# Tuning a minibinder against a SWIM-type domain, step by step

The target is a SWIM-type domain-containing protein from Eubacteriales, and the sequence here may cover just one domain of it. The binding site is mostly a surface of β-strands, bordered by loops and a short stretch of helix.

Target sequence: MGLLDVASGASMWRGYEYYTEHKVLARDKVSDTEYMGIVSGSEGRQYTAFIDIEHPRKSHCNCPFAAGRRVVCKHQIALYFTEFPKEAKKYKKEVDEYEEEQQYRAEHIDELVEAFINEQTKAQLREILMDVLYDSSDWTFDDFVRKYIE

The starting design is a 93-residue minibinder: GDGGDGGDGDSEYTRLFNYYIVQAILQAAQEEAGSGDPDALEKIKKAIAEQVIANFGGDSEAMKKFLAKLEKAESLQEIFQELMKFMRDIRNQ

Computed backbone of the complex, before any changes:
């Protein structure tokens, strides 16, 4: 139940970008599990982030997104990756692997659809076809009627 | 209810309290200096000195060392580093 487990995907990615852009301007280790730093924000503002890697709920930042809230912002994530660059590398690898899988599926979607169709029974295909026709536009339904009924 | 400890400088409560003080000091100093002010760094230093003295008193050896270093700081990053050293110094005496 680490800091990265409670962050949104958007905060994770933006935090990684901040890390690679070197936006953590200064940092200090406060204890065995606690770290503090200054992170560059937009328009010349700088925010103070605090993270506790064993108790993520104690983490906070004074940026507009996180101030007064129990949320993990991109500044906290950037501080974390700056302290633990091996974790940043692991995160990037996971992102790349996910994107590669999505690319593979997109490039092979016609094959995946055909394989799915070939695996269905006649009754299952009838149900799927009716679902598709019910969800379609009127002109798609009318084209079906013209082609196969009339 | 019963959250206090004995005021031990090394306790989790004292450490978290010092961290929140650091964050509040830096935020207040930046707000006081204003955006785009050519004197912003010197205004930040003045605000930080005032806040640190208000929170911790002004006559300890750690404080004298901090204020001397603060005067020489040339960036917010240097100010942050000296402030964190000060927090460790008052904790360790």
């Amino acid at each position: 139940m680490g800091l990265l487990d409670v962050a949104s995907g958007a905060s994770m990615w933006r935090g990684y970008e901040y890390y690679t852009e070197h936006k953590v301007l200064a940092r200090d280790k406060v204890s065995d599990t606690e770290y503090m730093g200054i992170v560059s924000g937009s328009e010349g503002r700088q925010y103070t982030a605090f993270i506790d890697i064993e108790h993520p709920r104690k983490s906070h930042c004074n940026c507009p997104f996180a101030a007064g809230r129990r949320v993990v912002c991109k500044h906290q994530i950037a501080l974390y990756f700056t302290e633990f660059p091996k974790e940043a590398k692991k995160y990037k690898k996971e992102v790349d692997e996910y994107e590669e899988e999505q690319q593979y599926r997109a490039e092979h979607i016609d094959e995946l659809v055909e394989a799915f169709i070939n695996e269905q029974t006649k009754a299952q295909l009838r149900e799927i076809l009716m679902d598709v026709l019910y969800d379609s536009s009127d002109w798609t339904f009318d084209d079906f009627v013209r082609k196969y009924i009339e | 209810g019963d959250g206090g400890d004995g005021g031990d400088g090394d306790s989790e409560y004292t450490r978290l309290f010092n961290y929140y003080i650091v964050q509040a000091i830096l935020q207040a100093a930046q707000e006081e200096a204003g955006s785009g002010d050519p004197d912003a760094l010197e205004k930040i230093k003045k605000a930080i000195a005032e806040q640190v003295i208000a929170n911790f008193g002004g006559d300890s050896e750690a404080m004298k060392k901090f204020l001397a270093k603060l005067e020489k700081a040339e960036s917010l990053q240097e100010i942050f580093q000296e402030l964190m050293k000060f927090m460790r110094d008052i904790r360790n005496q």

Binder helix 1 lies across target M36, T48, F50, H60 and N62, while helix 4 covers target L25 to D28 and I38. All structures and binding effects here are computed predictions, not experimental findings. Each step is compared with the reference, the best design so far.

## 1. Is binding impaired by Q23N/Q77R/M84Y?

Yes, predicted binding is badly impaired. In the reference, binder Q23 hydrogen-bonds to target H60 and the T48 backbone, binder Q77 rests on target L25 and A26, and binder M84 on target D28 and M36. The variant has no reliable pose, so the shorter amide, new charge and bulky ring cannot be judged separately.

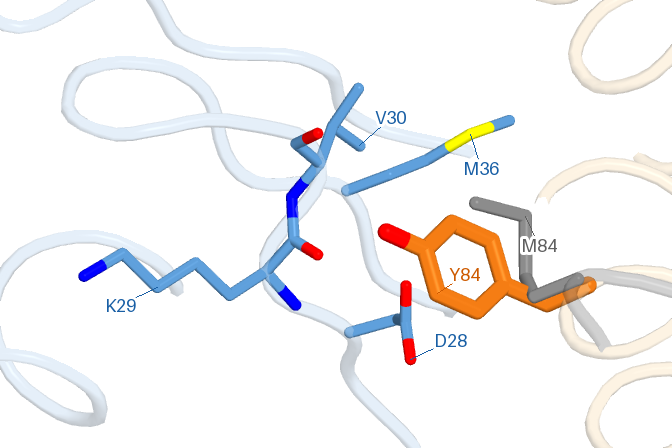
M84Y near target D28, K29, V30 and M36, with the variant overlaid on the reference pose (old side chain gray, new orange, target blue). These views use one predicted model apiece and draw its polar contacts as dashes; a bond that most other predictions lack is treated as absent in the text.

## 2. Does L16M/Q27D/M84L make the binder bind better?

Yes, predicted binding rises sharply. On helix 1, binder M16 keeps target F50 and adds H60, while binder D27 gives up a hydrogen bond and only grazes target N62. On helix 4, binder L84 moves from target D28 and M36 to A26, R27 and I38.

The pose shifts too: binder Y19 gains a hydrogen bond to the target T48 backbone, as binder Q23 loses its bonds to that backbone and target H60. Better overall seating may explain the gain, though no single edit can claim it. All three enter the reference.

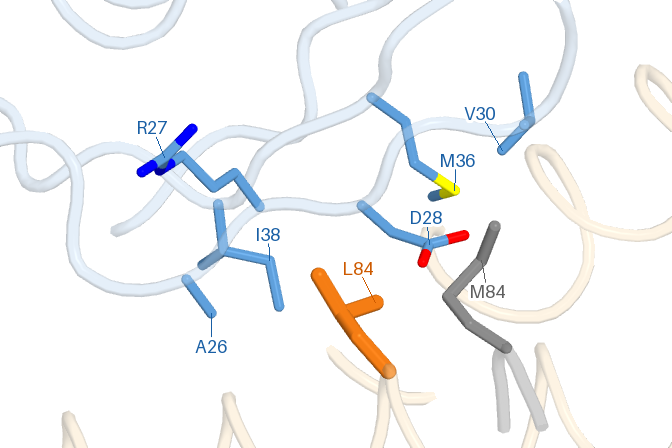
M84L beside target A26, R27, D28, V30, M36 and I38.

## 3. Does E12V/Y19R/F80M improve recognition of the target?

No, predicted recognition is far worse, and no convincing pose emerges. Binder E12 only brushes target K58 in the reference, but binder Y19 covers target M36, T48, F50 and H60, and binder F80 covers target L25, I38 and Q46. Replacing two well-seated rings with flexible chains is a plausible cause.

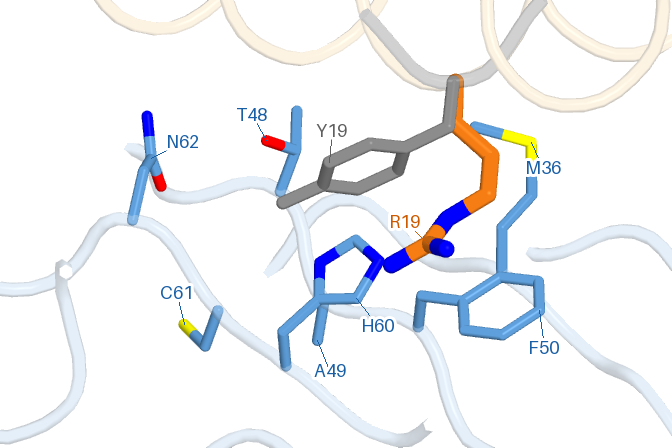
Y19R overlaid on the reference pose, near target M36, T48, A49, F50, H60, C61 and N62.

## 4. Is binding impaired by Y20R/L26F/L84M?

Yes, severely, in the model. Binder R20 loses the tyrosine's contact with target H60, and binder F26 keeps target I38 but drops Q46. Binder M84 returns to target D28 and M36, and the pose shifts, taking binder F80 off target L25 and Q46. This fits a preference for leucine at 84 without isolating it.

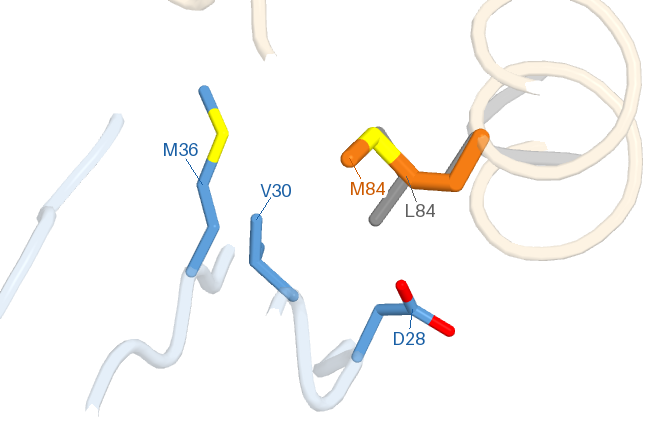
L84M near target D28, V30 and M36, with the old binder overlaid on the new pose.

## 5. Does M16F/Q30Y/F80V make the binder bind better?

No, it is predicted to bind far worse, with no trustworthy pose. In the reference, binder M16 lies against target F50 and H60, and binder Q30 hydrogen-bonds to the target Q46 backbone. Rings may crowd those spots, and valine at binder 80 may be too short to span target L25, I38 and Q46.

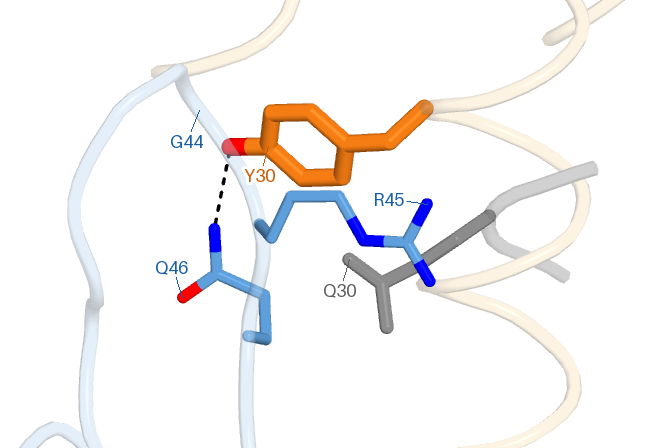
Q30Y beside target G44, R45 and Q46.

## 6. Does Q23A improve recognition of the target?

No, predicted recognition falls steeply. Binder Q23, on helix 1, touches both target T48 and N62, whereas alanine reaches only T48. Binder E12 settles against target K58, but that does not compensate. With just one edit, the lesson is clearer: glutamine's length and polar tip probably suit the space between these two polar residues.

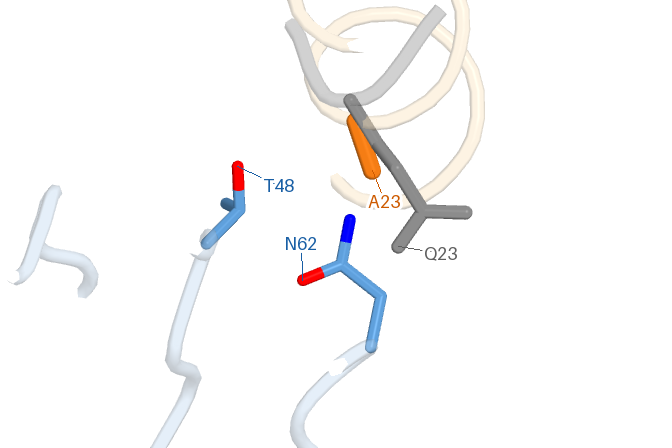
Q23A beside target T48 and N62.

## 7. Is binding impaired by L26V?

Not at all; predicted binding is enhanced. On helix 1, binder L26 touches target I38 and Q46, and valine keeps only I38. Losing a contact does not explain a gain, though a smaller hydrophobic side chain may sit more comfortably here. L26V joins the reference.

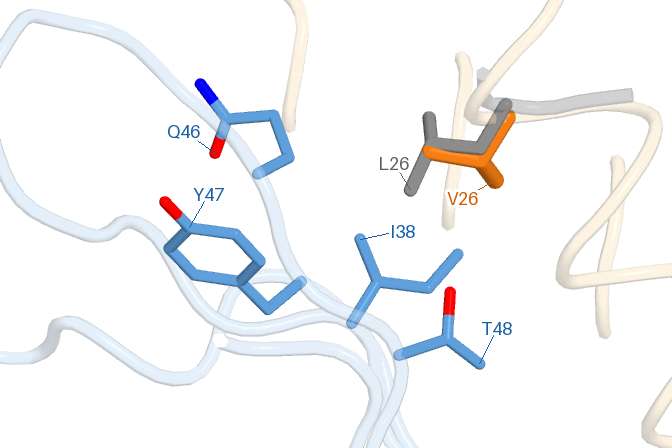
L26V beside target I38, Q46, Y47 and T48.

## 8. Does K46E/F80L/I90M make the binder bind better?

No, the model has it binding worse. Binder positions 46 (helix 2) and 90 (helix 4) make no lasting target contact before or after. Binder L80 keeps target L25 and I38 but loses Q46, while binder L76 picks up target L25 and Q46. The missing ring is the likeliest cause, although the other edits could affect the binder's fold.

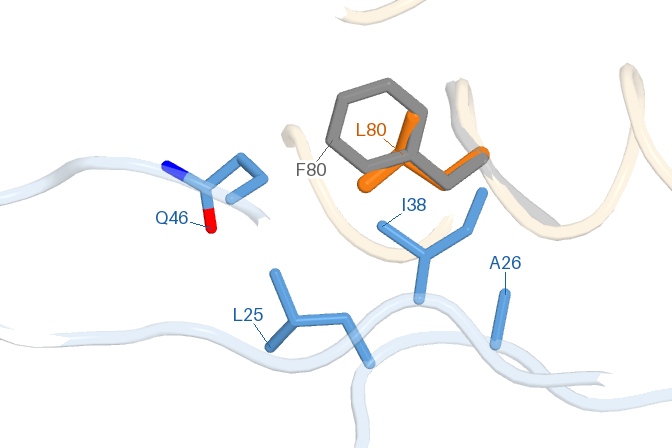
F80L beside target L25, A26, I38 and Q46.

## 9. Does D5N/E12Y/Q77E improve recognition of the target?

Yes, predicted recognition improves. Binder position 12 trades a salt bridge with target K58 for a tyrosine lying against it, a pairing that can suit lysine's long hydrocarbon stem. Binder N5, in a loop, has no stable target contact, and binder E77 touches target L25 as glutamine did. Binder Q81 loses a hydrogen bond to the target L25 backbone. The contacts do not settle which edit helps, and all three enter the reference.

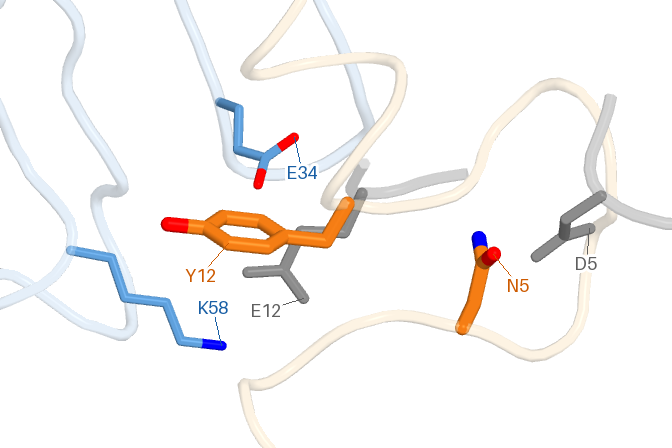
E12Y and D5N, with target E34 and K58.

## 10. Is binding impaired by M16V/E31A/R88P?

Yes, heavily, according to the prediction, and the pose becomes uncertain. The edits remove two salt bridges, binder E31 to target R45 and binder R88 to target D28, and shorten the side chain facing target F50. Proline may also disrupt helix 4. Any of these could contribute.

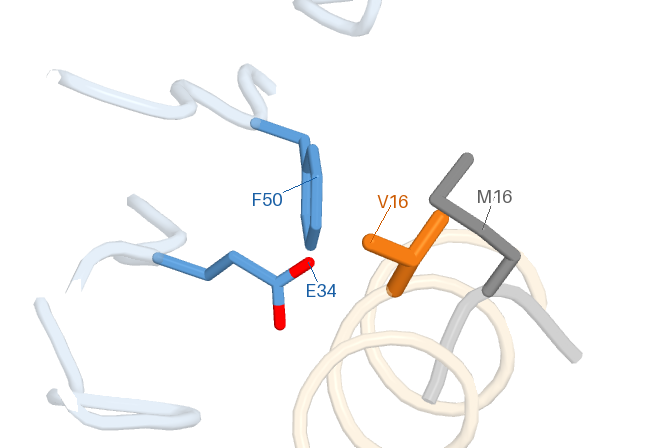
M16V overlaid on the reference pose, near target E34 and F50.

## 11. Does Y20F make the binder bind better?

No, predicted binding stays about the same. Binder Y20 skims target H60, phenylalanine sits more fully against it, and binder Q81 regains its bond to the target L25 backbone. The hydroxyl seems dispensable, but the reference keeps Y20.

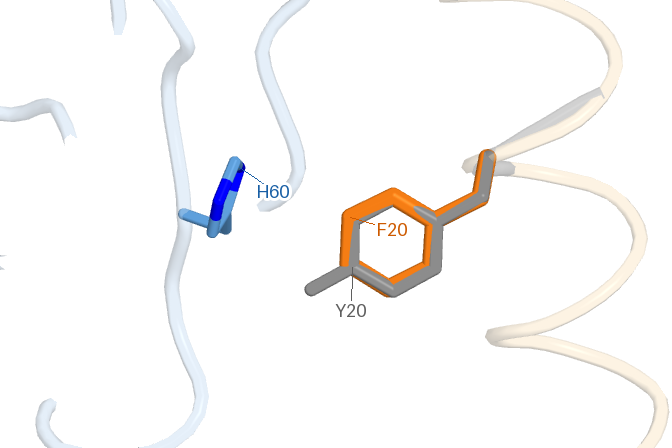
Y20F beside target H60.

## 12. Does R15K/Q23N/Q30G improve recognition of the target?

No, computed recognition is much worse. Binder K15 keeps the salt bridge to target E34 but loses target S31. Binder N23 hydrogen-bonds to target T48 and still touches N62, while binder G30 loses the bond to the target Q46 backbone.

Two other links disappear: binder D27's hydrogen bond to target N62 and binder E31's salt bridge to target R45. Shorter side chains and a helix-weakening glycine may together loosen this stretch of helix 1.

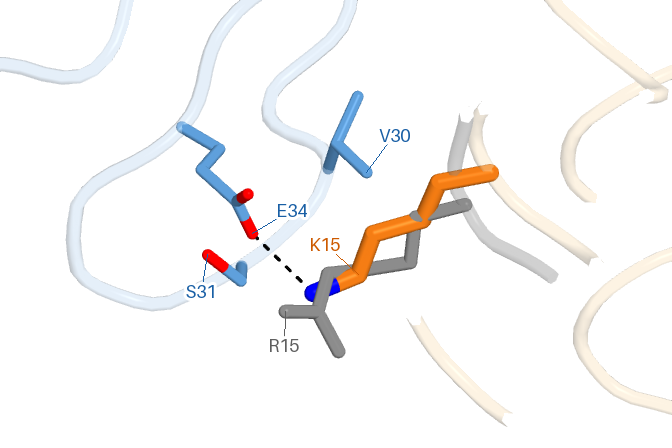
R15K beside target V30, S31 and E34.

## 13. Is binding impaired by Q30S?

No, predicted binding is preserved. Binder S30 gives up glutamine's packing against target R45 and Q46, but keeps the bond to the Q46 backbone and adds another to that residue. Hydrogen bonding may matter more than size here. The reference retains Q30.

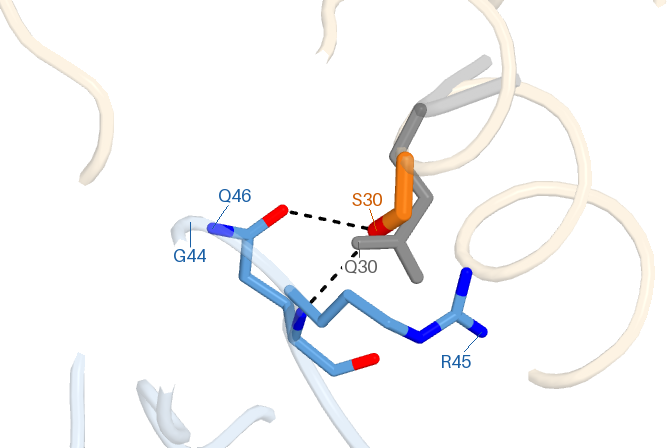
Q30S beside target G44, R45 and Q46.

## 14. Does Y19F/Q23A/F80L make the binder bind better?

No, predicted binding drops. Without the hydroxyl, binder F19 loses hydrogen bonds to target H60 and the T48 backbone, and swaps contact with target M36 for C61. Binder A23 again misses target N62, and binder L80 misses target Q46. Q23A was already costly alone, so the hydroxyl's own value remains unclear.

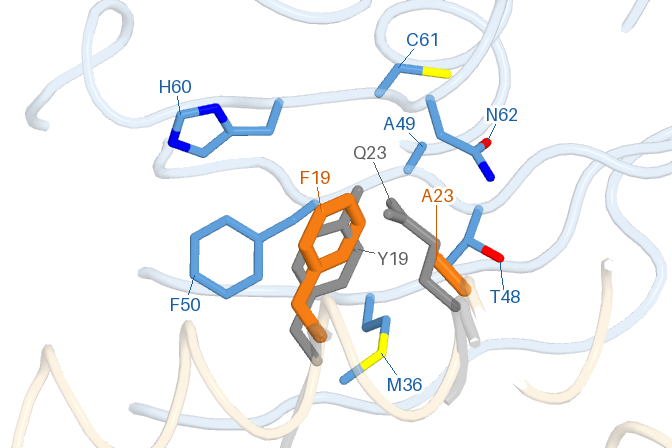
Y19F and Q23A, with target M36, T48, A49, F50, H60, C61 and N62.

## 15. Does Y20H/Q23T/R91W improve recognition of the target?

No, recognition worsens in the model. Binder H20 loses its light touch on target H60, and binder T23 reaches target N62 but not T48. Binder W91 forfeits arginine's salt bridge to target D28 and contact with V30. New hydrogen bonds from binder Y12 to target H60 and the K58 backbone apparently cannot offset these losses.

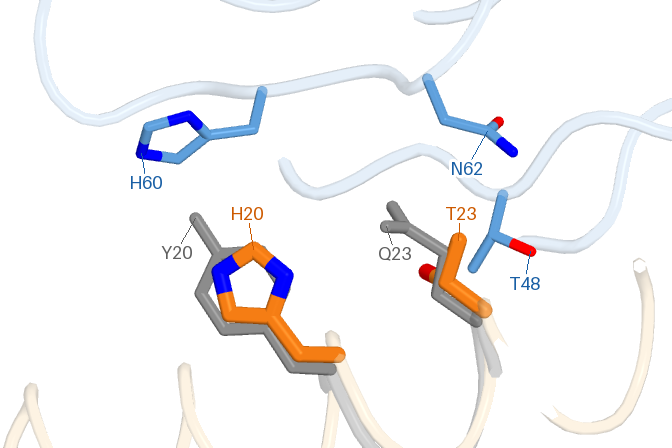
Q23T and Y20H, with target T48, H60 and N62.

## 16. Is binding impaired by E31D?

No, predicted binding holds steady. Binder D31 keeps the salt bridge to target R45, and binder D27 forms one with it too. Either acid seems to serve, and the reference keeps E31.

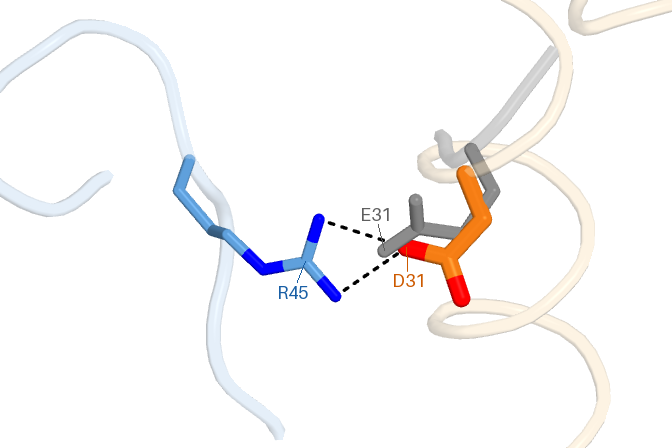
E31D beside target R45.

## What this target wants from a binder

The best design is the reference from step 9, carrying D5N/E12Y/L16M/L26V/Q27D/Q77E/M84L. It has a confidently modelled interface and is predicted to bind far better than the start.

Final sequence: GDGGNGGDGDSYYTRMFNYYIVQAIVDAAQEEAGSGDPDALEKIKKAIAEQVIANFGGDSEAMKKFLAKLEKAESLEEIFQELLKFMRDIRNQ

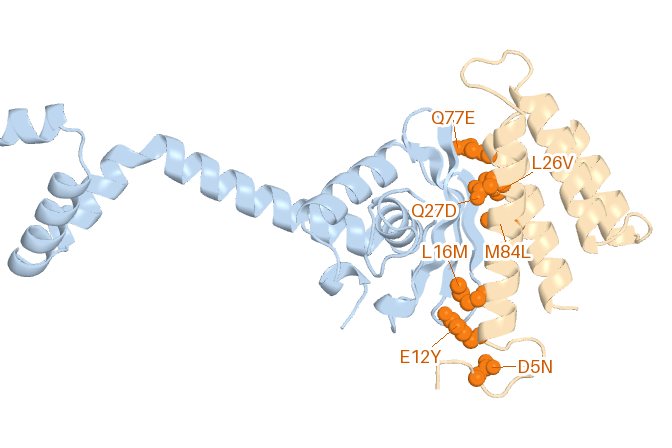
The final complex, with the target pale blue, the binder pale orange and side chains that differ from the start as orange spheres.

The predictions favor a hydrophobic center built on two binder rings: Y19 over target M36, T48, F50 and H60, and F80 over target L25, I38 and Q46. Smaller nonpolar binder residues surround them, with M16 on target F50, and V26 and L84 on target I38. Of these, only valine at 26 was tested alone.

On the polar side, they favor binder Q23 spanning target T48 and N62, and a hydrogen-bonding glutamine or serine at binder 30 facing the target Q46 backbone. At the rim, binder R15 pairs with target E34, binder R88 and R91 with target D28, and either acid at binder 31 with target R45. Binder Y12 lies on target K58, and position 20 accepts tyrosine or phenylalanine.

The clearest thing to avoid is trimming binder Q23 to alanine. Other replacements at 23, any tried at 19 or 80, and the removal of rim charges also came with weaker predicted binding, though always alongside other edits.